The site on this winged helix-turn-helix transcriptional regulator posed a mixed chemical problem. Its helices placed leucines and alanines among charged side chains, while a neighbouring strand offered backbone hydrogen bonds. A nanobody had to cover nonpolar surface without stranding the charges around it. All structures and binding outcomes described here came from prediction, and none was measured.

Target sequence: MVWFKFKEVECSVEVLKLLSSGKTTYSEMFRTTKVSHTTLQNVLSNLANAKAITKKDIGHKKVDYEITDKGKKLLKLMDDAIKLSR

Starting nanobody: QVQLQESGGGLVQPGGSLRLSCAASGDDFDIDAGGWYRQSPGKQRELVATIFYDGDIIHVYSVKGRFTISRENAKNAWYLQMNSLKPEDTGVYYCHANLVRGEISWGQGTQVTVSS

The predicted pose of the binder on its target:
């Protein structure tokens, strides 16, 4: 069970898009989303709890993030909802 | 083609309850996820709750502890129990179905109005 604040939904979409494109790192997500560290950390935690992303420790205090099949389905849903709002 | 039938909207006082229902019909389909988005005038359509085939649930934070989503797979139906309703919950509620084959179907929307 996963809870999103309204403003975190937009950041969540951006994170899922980045990971779907093959980006893997916190630094890439932080630079692109331009949200606070607290916001990005909450978004990543929520997406991992929703099984939309996985987090892998790759050594030397580095972590790779990857989108899952559920994450791709969630991204499509969120993207479609945005298009319908217009 | 898959058609979604929504019901259960209406006018209710603050603190009241409503139960939304959504049922899918059509030929040769499987549902991967179902749920609701809502839209208030002048705002973007926002997630309310979605339940996935595996039982995982996502909610928007503003409905924490107040709304409960459930499903009845045998009927291709899902339900949103809305308790402790607030004026900010007012809007048009659209059910959605994510099909296993990849497309998303949307309902026509049902009005929920929370007003004194």
């Amino acid at each position: 069970m996963v809870w999103f604040k309204f403003k975190e939904v937009e950041c969540s979409v951006e994170v899922l898009k980045l990971l779907s494109s093959g980006k893997t790192t916190y630094s890439e997500m932080f630079r692109t989303t331009k949200v606070s560290h607290t916001t990005l950390q909450n978004v990543l935690s929520n997406l991992a709890n929703a099984k939309a992303i996985t987090k892998k420790d790759i050594g030397h205090k580095k972590v790779d993030y990857e989108i899952t099949d559920k994450g791709k389905k969630l991204l499509k849903l969120m993207d479609d909802a945005i298009k319908l709002s217009r | 083609q898959v058609q979604l039938q929504e019901s259960g909207g209406g006018l209710v006082q603050p603190g009241g309850s409503l139960r939304l229902s959504c049922a899918a019909s059509g030929d040769d389909f499987d549902i991967d996820a179902g749920g609701w988005y809502r839209q208030s005038p002048g705002k973007q359509r926002e997630l309310v709750a979605t339940i996935f085939y595996d039982g995982d649930i996502i909610h928007v934070y503003s409905v924490k502890g107040r709304f409960t989503i459930s499903r009845e797979n045998a009927k291709n139906a899902w339900y949103l129990q809305m308790n402790s309703l607030k004026p900010e919950d007012t809007g048009v509620y659209y059910c959605h179905a994510n099909l296993v084959r990849g497309e998303i179907s949307w309902g026509q929307g049902t009005q929920v109005t929370v007003s004194s």

Residues were numbered sequentially along each chain, not by an antibody scheme. In the starting model, the binder's CDR2 ran alongside target V2 to F4 and reached K51 and K70, while CDR3 and the framework covered the helix running from K70 to S85. Each round mutated the baseline, the best design so far, and was compared with it.

Round 1 changed D to Y at position 32 in CDR1 and H to I at position 96 in CDR3. D32 had formed a salt bridge with target K73, and H96 had rested on target L77. The complex was predicted to form less readily. The variant could not be placed reliably on the target, so its contacts were unknown. Loss of the salt bridge was a plausible cause, but the two mutations were not separated.

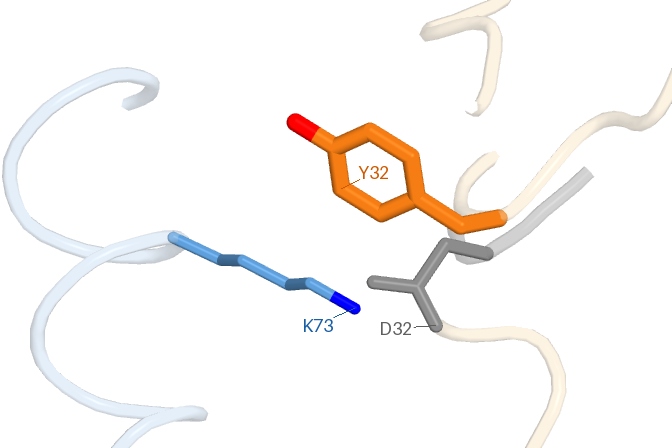
D to Y at position 32 with target K73, showing the old side chain in gray, the new one in orange and the target in blue. Each close-up shows one of several predicted models, with close polar atoms joined by dashes; a bond that most other predictions lack is treated as absent in the text.

Round 2 changed F to S at position 52 in CDR2 and G to W at position 102 in CDR3. F52 had lain against target K70, and G102 had only grazed target K76. Predicted binding strength was far lower than for the baseline. No dependable pose emerged. Serine removed a broad nonpolar face and tryptophan added bulk to a flexible turn, and either could have been responsible.

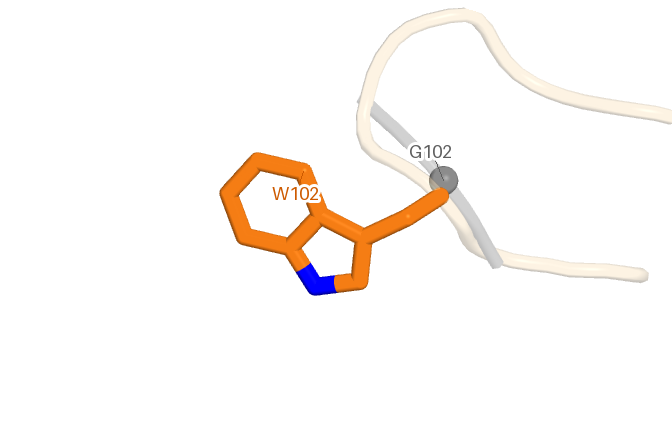
G to W at position 102, with no target residue close enough to be drawn.

Round 3 changed T to V at position 50 and I to F at position 57, both in CDR2. T50 had made marginal contact with target L77, and the backbone of I57 had hydrogen-bonded to that of target V2. The computed affinity fell. The binding geometry was uncertain, and the earlier contacts did not explain the loss, since neither side chain had been a major contact.

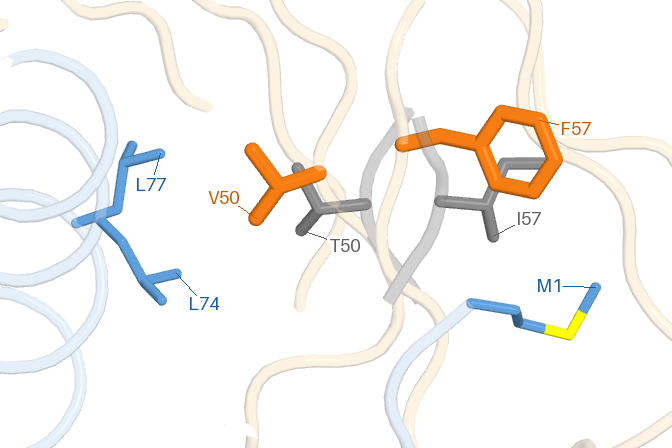
I to F at position 57 and T to V at position 50, with target M1, L74 and L77.

Round 4 changed I to F at position 58 and H to I at position 59, both in CDR2. I58 had touched target V2 and L74. H59 had lain against target M1 and W3 and paired its backbone with V2 and F4. Association was predicted to be disfavored relative to the baseline. No reliable arrangement was found. Reshaping adjacent side chains may have disturbed the strand pairing, although neither mutation could be singled out.

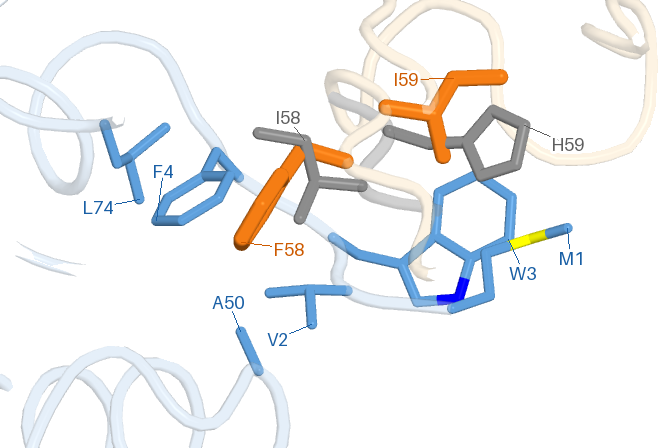
H to I at position 59 and I to F at position 58, with target M1 to F4, A50 and L74.

Round 5 changed only D to Y at position 32, where the aspartate had paired with target K73. The modelled complex formed less readily. Its pose was unresolved, but the result suggested that a neutral ring was a poor substitute for a carboxylate beside this lysine. This mutation could have accounted for round 1, leaving the effect of isoleucine at position 96 unknown.

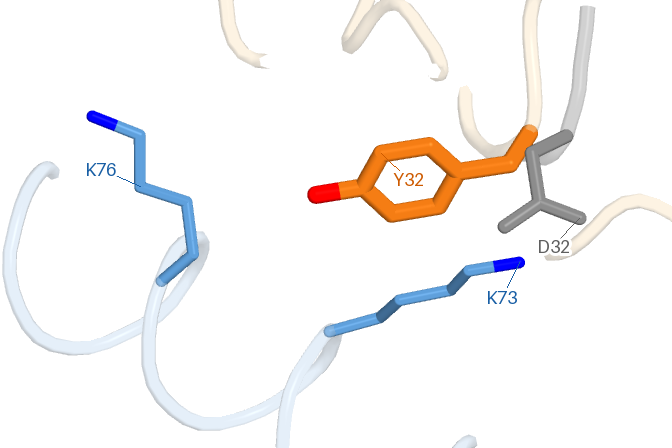
D to Y at position 32, with target K73 and K76.

Round 6 changed I to M at position 58, which had contacted target V2 and L74, and H to L at position 96, which had contacted target L77. Binding was predicted to be weaker than for the baseline. The variant had no well-defined placement. Both replacements were hydrophobic, so nonpolar character alone appeared insufficient at one or both positions.

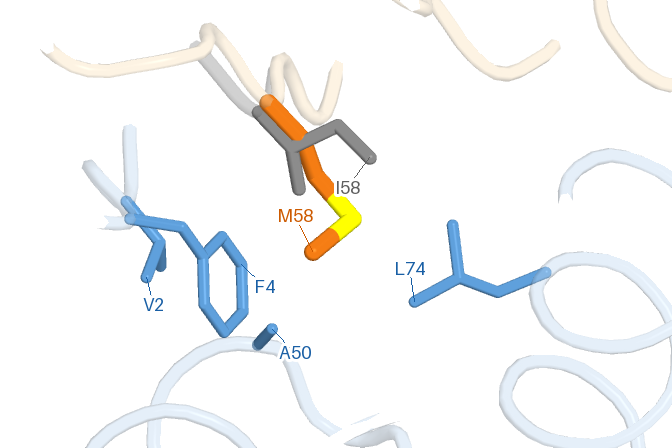
I to M at position 58, with target V2, F4, A50 and L74.

Round 7 changed F to W at position 52, D to E at position 54 and I to T at position 104. In CDR2, F52 had leaned on target K70 and D54 had formed a salt bridge with it. In CDR3, I104 had covered target K76, L77 and D80. The predicted affinity fell sharply. With no trustworthy pose, crowding near the lysine could not be distinguished from reduced coverage of the helix.

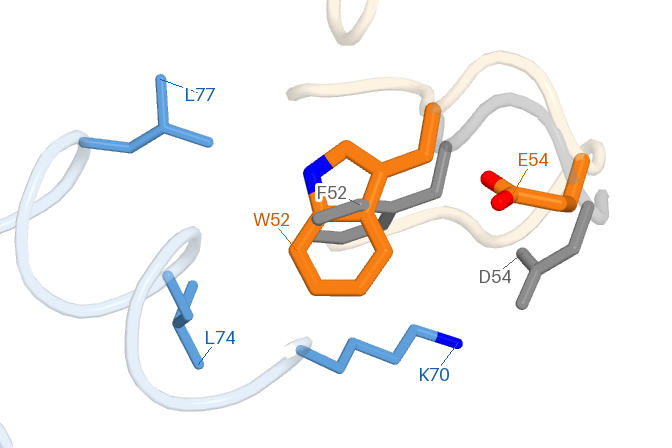
F to W at position 52 and D to E at position 54, with target K70, L74 and L77.

Round 8 changed F to P at position 52, N to D at position 98 and I to L at position 104. F52 had touched target K70, N98 in CDR3 had brushed target K73 and L77, and I104 had spanned target K76, L77 and D80. The computed association was strongly disfavored. The contacts were indeterminate. Proline may have distorted CDR2, or the new carboxylate may have been repelled by target D80.

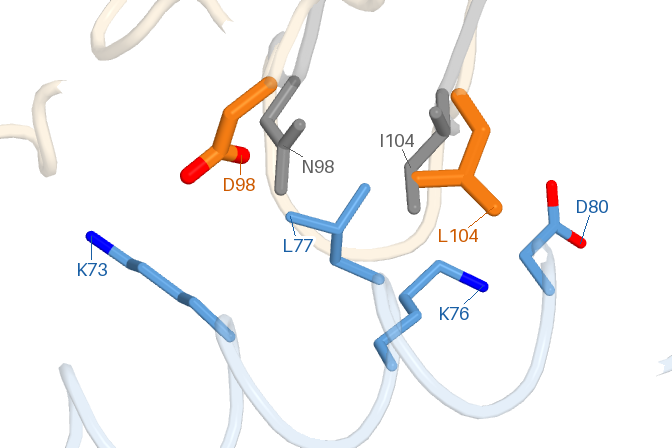
I to L at position 104 and N to D at position 98, with target K73, K76, L77 and D80.

Round 9 changed I to T at position 57, H to Q at position 96 and I to P at position 104. I57 had bonded through its backbone to target V2, H96 had met target L77, and I104 had met target K76, L77 and D80. The complex was expected to form much less readily. No credible pose was obtained. Proline, which restricts the backbone and lacks an amide hydrogen, was one possible cause among the three.

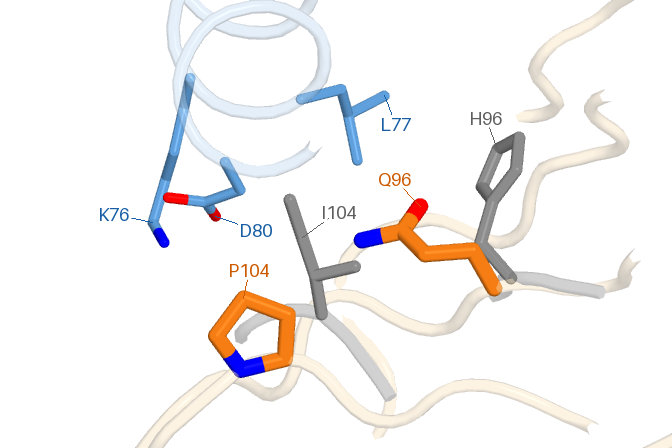
I to P at position 104 and H to Q at position 96, with target K76, L77 and D80.

Round 10 changed T to K at position 50, D to S at position 54 and I to F at position 57. T50 had skimmed target L77, D54 had paired with target K70, and I57 had shared a backbone bond with target V2. Modelled binding strength was far below the baseline. The placement remained uncertain. A lysine beside the target's leucine may have been costly to bury, but its effect was not isolated.

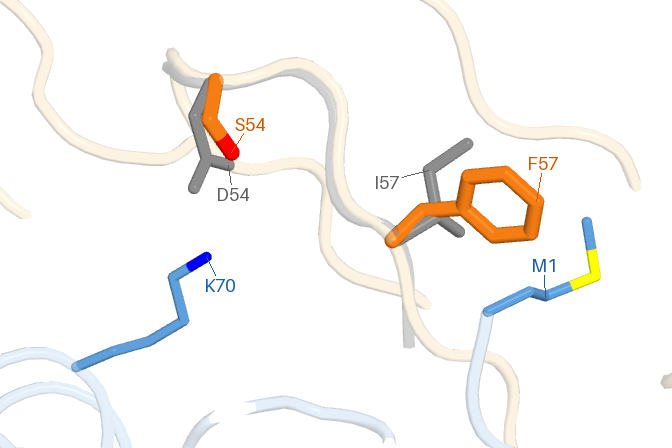
I to F at position 57 and D to S at position 54, with target M1 and K70.

Round 11 changed F to M at position 52, D to I at position 56 in CDR2 and I to S at position 104. F52 had contacted target K70, D56 had formed salt bridges with target K51 and K70, and I104 had lain over target K76, L77 and D80. The predicted affinity stayed about where it was, and the baseline was kept. In a shifted pose, M52 reached target L77, I56 lay against target A50 and K70, and S104 made no persistent contact. Binder D32 lost target K73, while binder A33 gained target L77. New nonpolar contacts apparently offset the lost ion pairs.

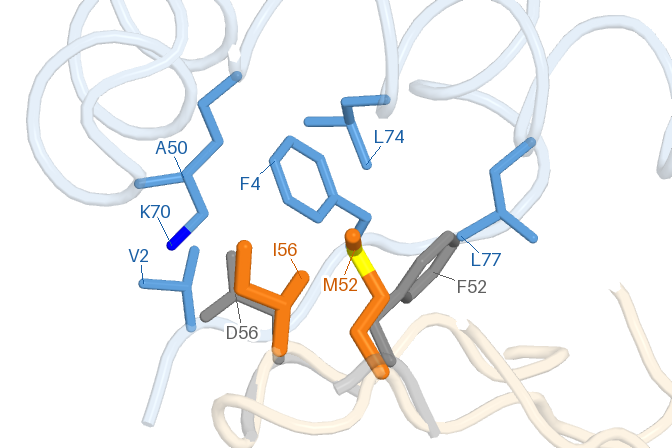
D to I at position 56 and F to M at position 52, with target V2, F4, A50, K70, L74 and L77.

Round 12 changed D to R at position 56, where the aspartate had bridged target K51 and K70. Association was predicted to be strongly disfavored relative to the baseline. Although no pose could be trusted, repulsion between the arginine and those lysines was the likely reason. Loss of the salt bridges alone seemed less likely, because the round 11 variant had tolerated it.

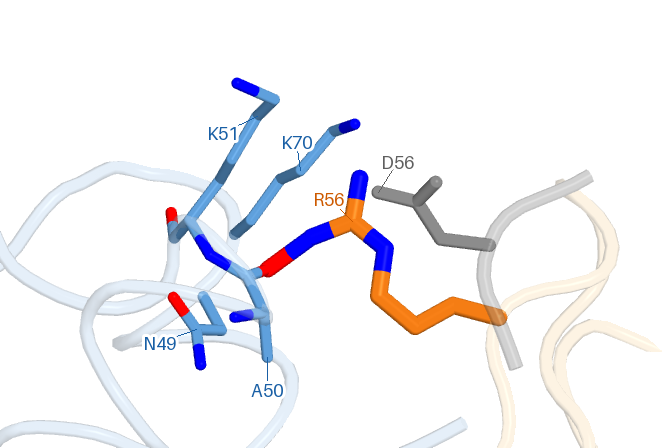
D to R at position 56, with target N49, A50, K51 and K70.

Round 13 changed D to L at position 56 and G to Y at position 102. D56 had paired with target K51 and K70, and G102 had scarcely reached target K76. The complex was predicted to form more readily, and this variant became the baseline. L56 settled against target A50. Y102 hydrogen-bonded to target D69 and lay along D69, K72 and K73, while binder E46 lost target F6. Leucine plausibly suited the nonpolar alanine, and tyrosine offered both a ring for the lysine chains and a hydroxyl for the acid. Their separate contributions were unknown.

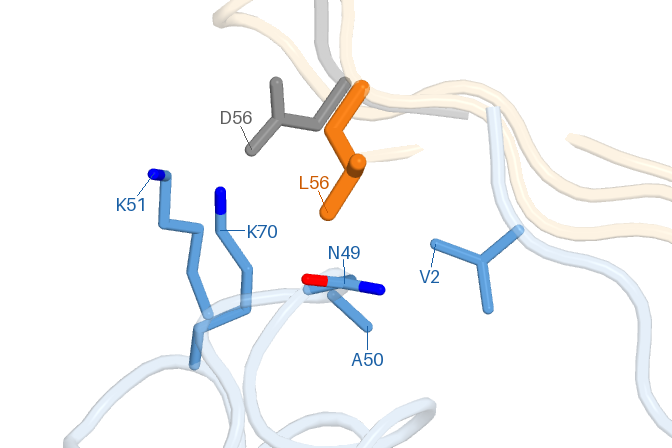
D to L at position 56, with target V2, N49, A50, K51 and K70.

Round 14 changed T to G at position 50, which had been in slight contact with target L77. Computed binding strength was far lower than for the baseline. No reliable pose was found, and so small a contact did not explain the loss. The threonine may instead have supported the shape of CDR2, consistent with the setbacks in the variants carrying valine or lysine there.

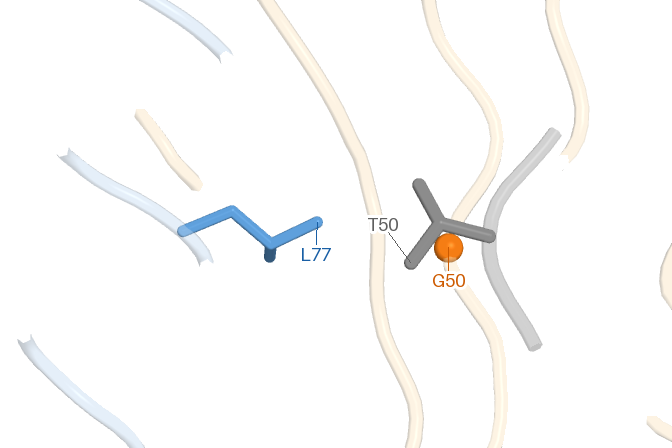
T to G at position 50, with target L77.

Round 15 changed D to I at position 54, which had formed a salt bridge with target K70. The predicted affinity rose, and the mutation was carried forward. I54 nestled against target K70, K73 and L74, and the pose shifted. Binder D32 gained target L77, framework Y37 moved from target L77 and A81 to L84 and S85, and binder Q44 lost target S85. Covering the leucine and the hydrocarbon stems of the lysines was probably worth more than an exposed ion pair. The polar glutamate and serine tried earlier would have offered little such coverage.

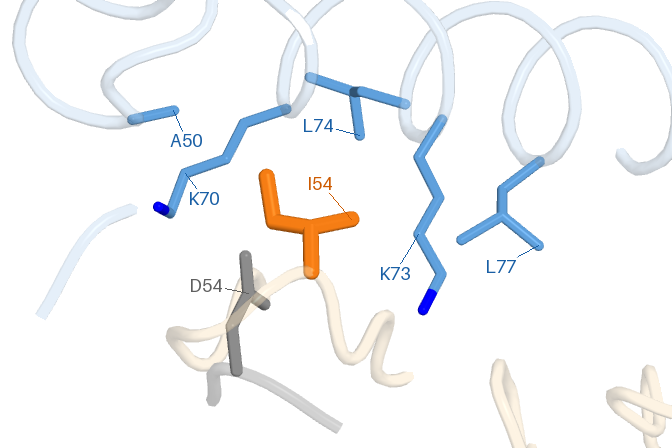
D to I at position 54, with target A50, K70, K73, L74 and L77.

Round 16 changed N to Y at position 98. In the current baseline, N98 had rested against target L77 and hydrogen-bonded to target D80. The modelled association was strongly disfavored. The new contacts could not be established, but the ring may have crowded the helix and removed a well-placed hydrogen-bond donor. The aspartate of round 8 had also lacked that amide.

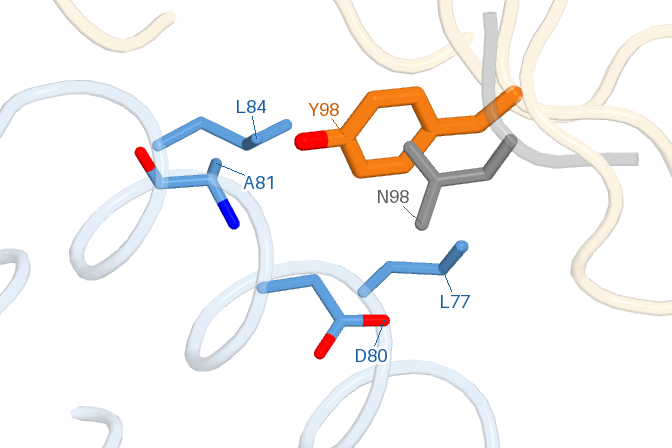
N to Y at position 98, with target L77, D80, A81 and L84.

Round 17 changed L to I at position 56, I to L at position 57 and I to R at position 104. L56 had touched target A50 and K51, I57 had grazed target V2, and I104 had come to lie on target L84. The complex was predicted to form more readily, and all three mutations were retained. I56 kept target A50, L57 remained peripheral, and R104 formed a salt bridge with target D80. Binder Y37 lost target S85. The new ion pair was a plausible source of the gain, although no variant isolated it.

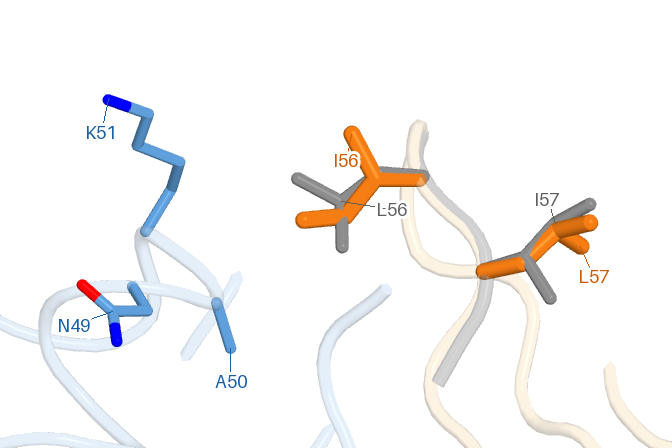
L to I at position 56 and I to L at position 57, with target N49, A50 and K51.

The round 17 design was the best overall, with a confidently modelled interface and far better predicted binding than the start. It differed from the start by I54, I56, L57, Y102 and R104.

Final nanobody: QVQLQESGGGLVQPGGSLRLSCAASGDDFDIDAGGWYRQSPGKQRELVATIFYIGILIHVYSVKGRFTISRENAKNAWYLQMNSLKPEDTGVYYCHANLVRYERSWGQGTQVTVSS

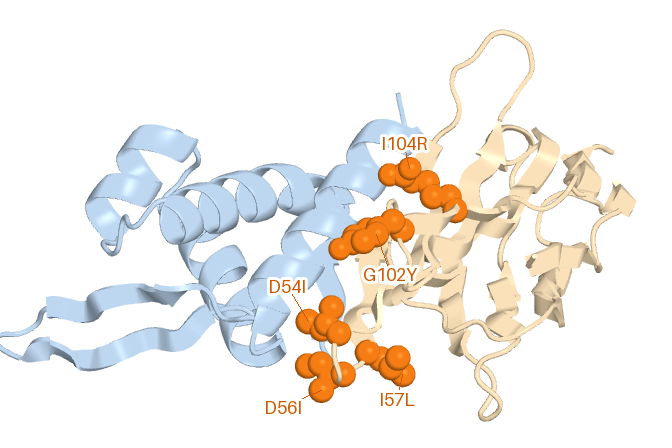
The whole final complex, with the target in pale blue, the binder in pale orange and the side chains that differ from the start as orange spheres.

Overall, the predictions favored a nonpolar CDR2 face anchored by strand pairing. Binder H59 and Y61 bonded to the backbone of target V2, F4 and F6, with I58 against target V2, F4 and A50. F52 covered target L74, L77 and M78. Aliphatic side chains were favored at position 54, against target K70, K73 and L74, and at position 56, against target A50, even at the cost of salt bridges. Binder Y37, H96 and W106 gathered around target L84.

Around this core, the predictions favored an acid at position 32 for target K73, a small amide at position 98 for target D80, and T50 left intact. Arginine at position 104 for target D80 and tyrosine at position 102, which finally lay against target K76, were supported only in combination with other mutations. The clearest changes to avoid were arginine at position 56 near the target's lysines, glycine at position 50, and tyrosine at position 32 or 98, each of which lowered predicted binding on its own.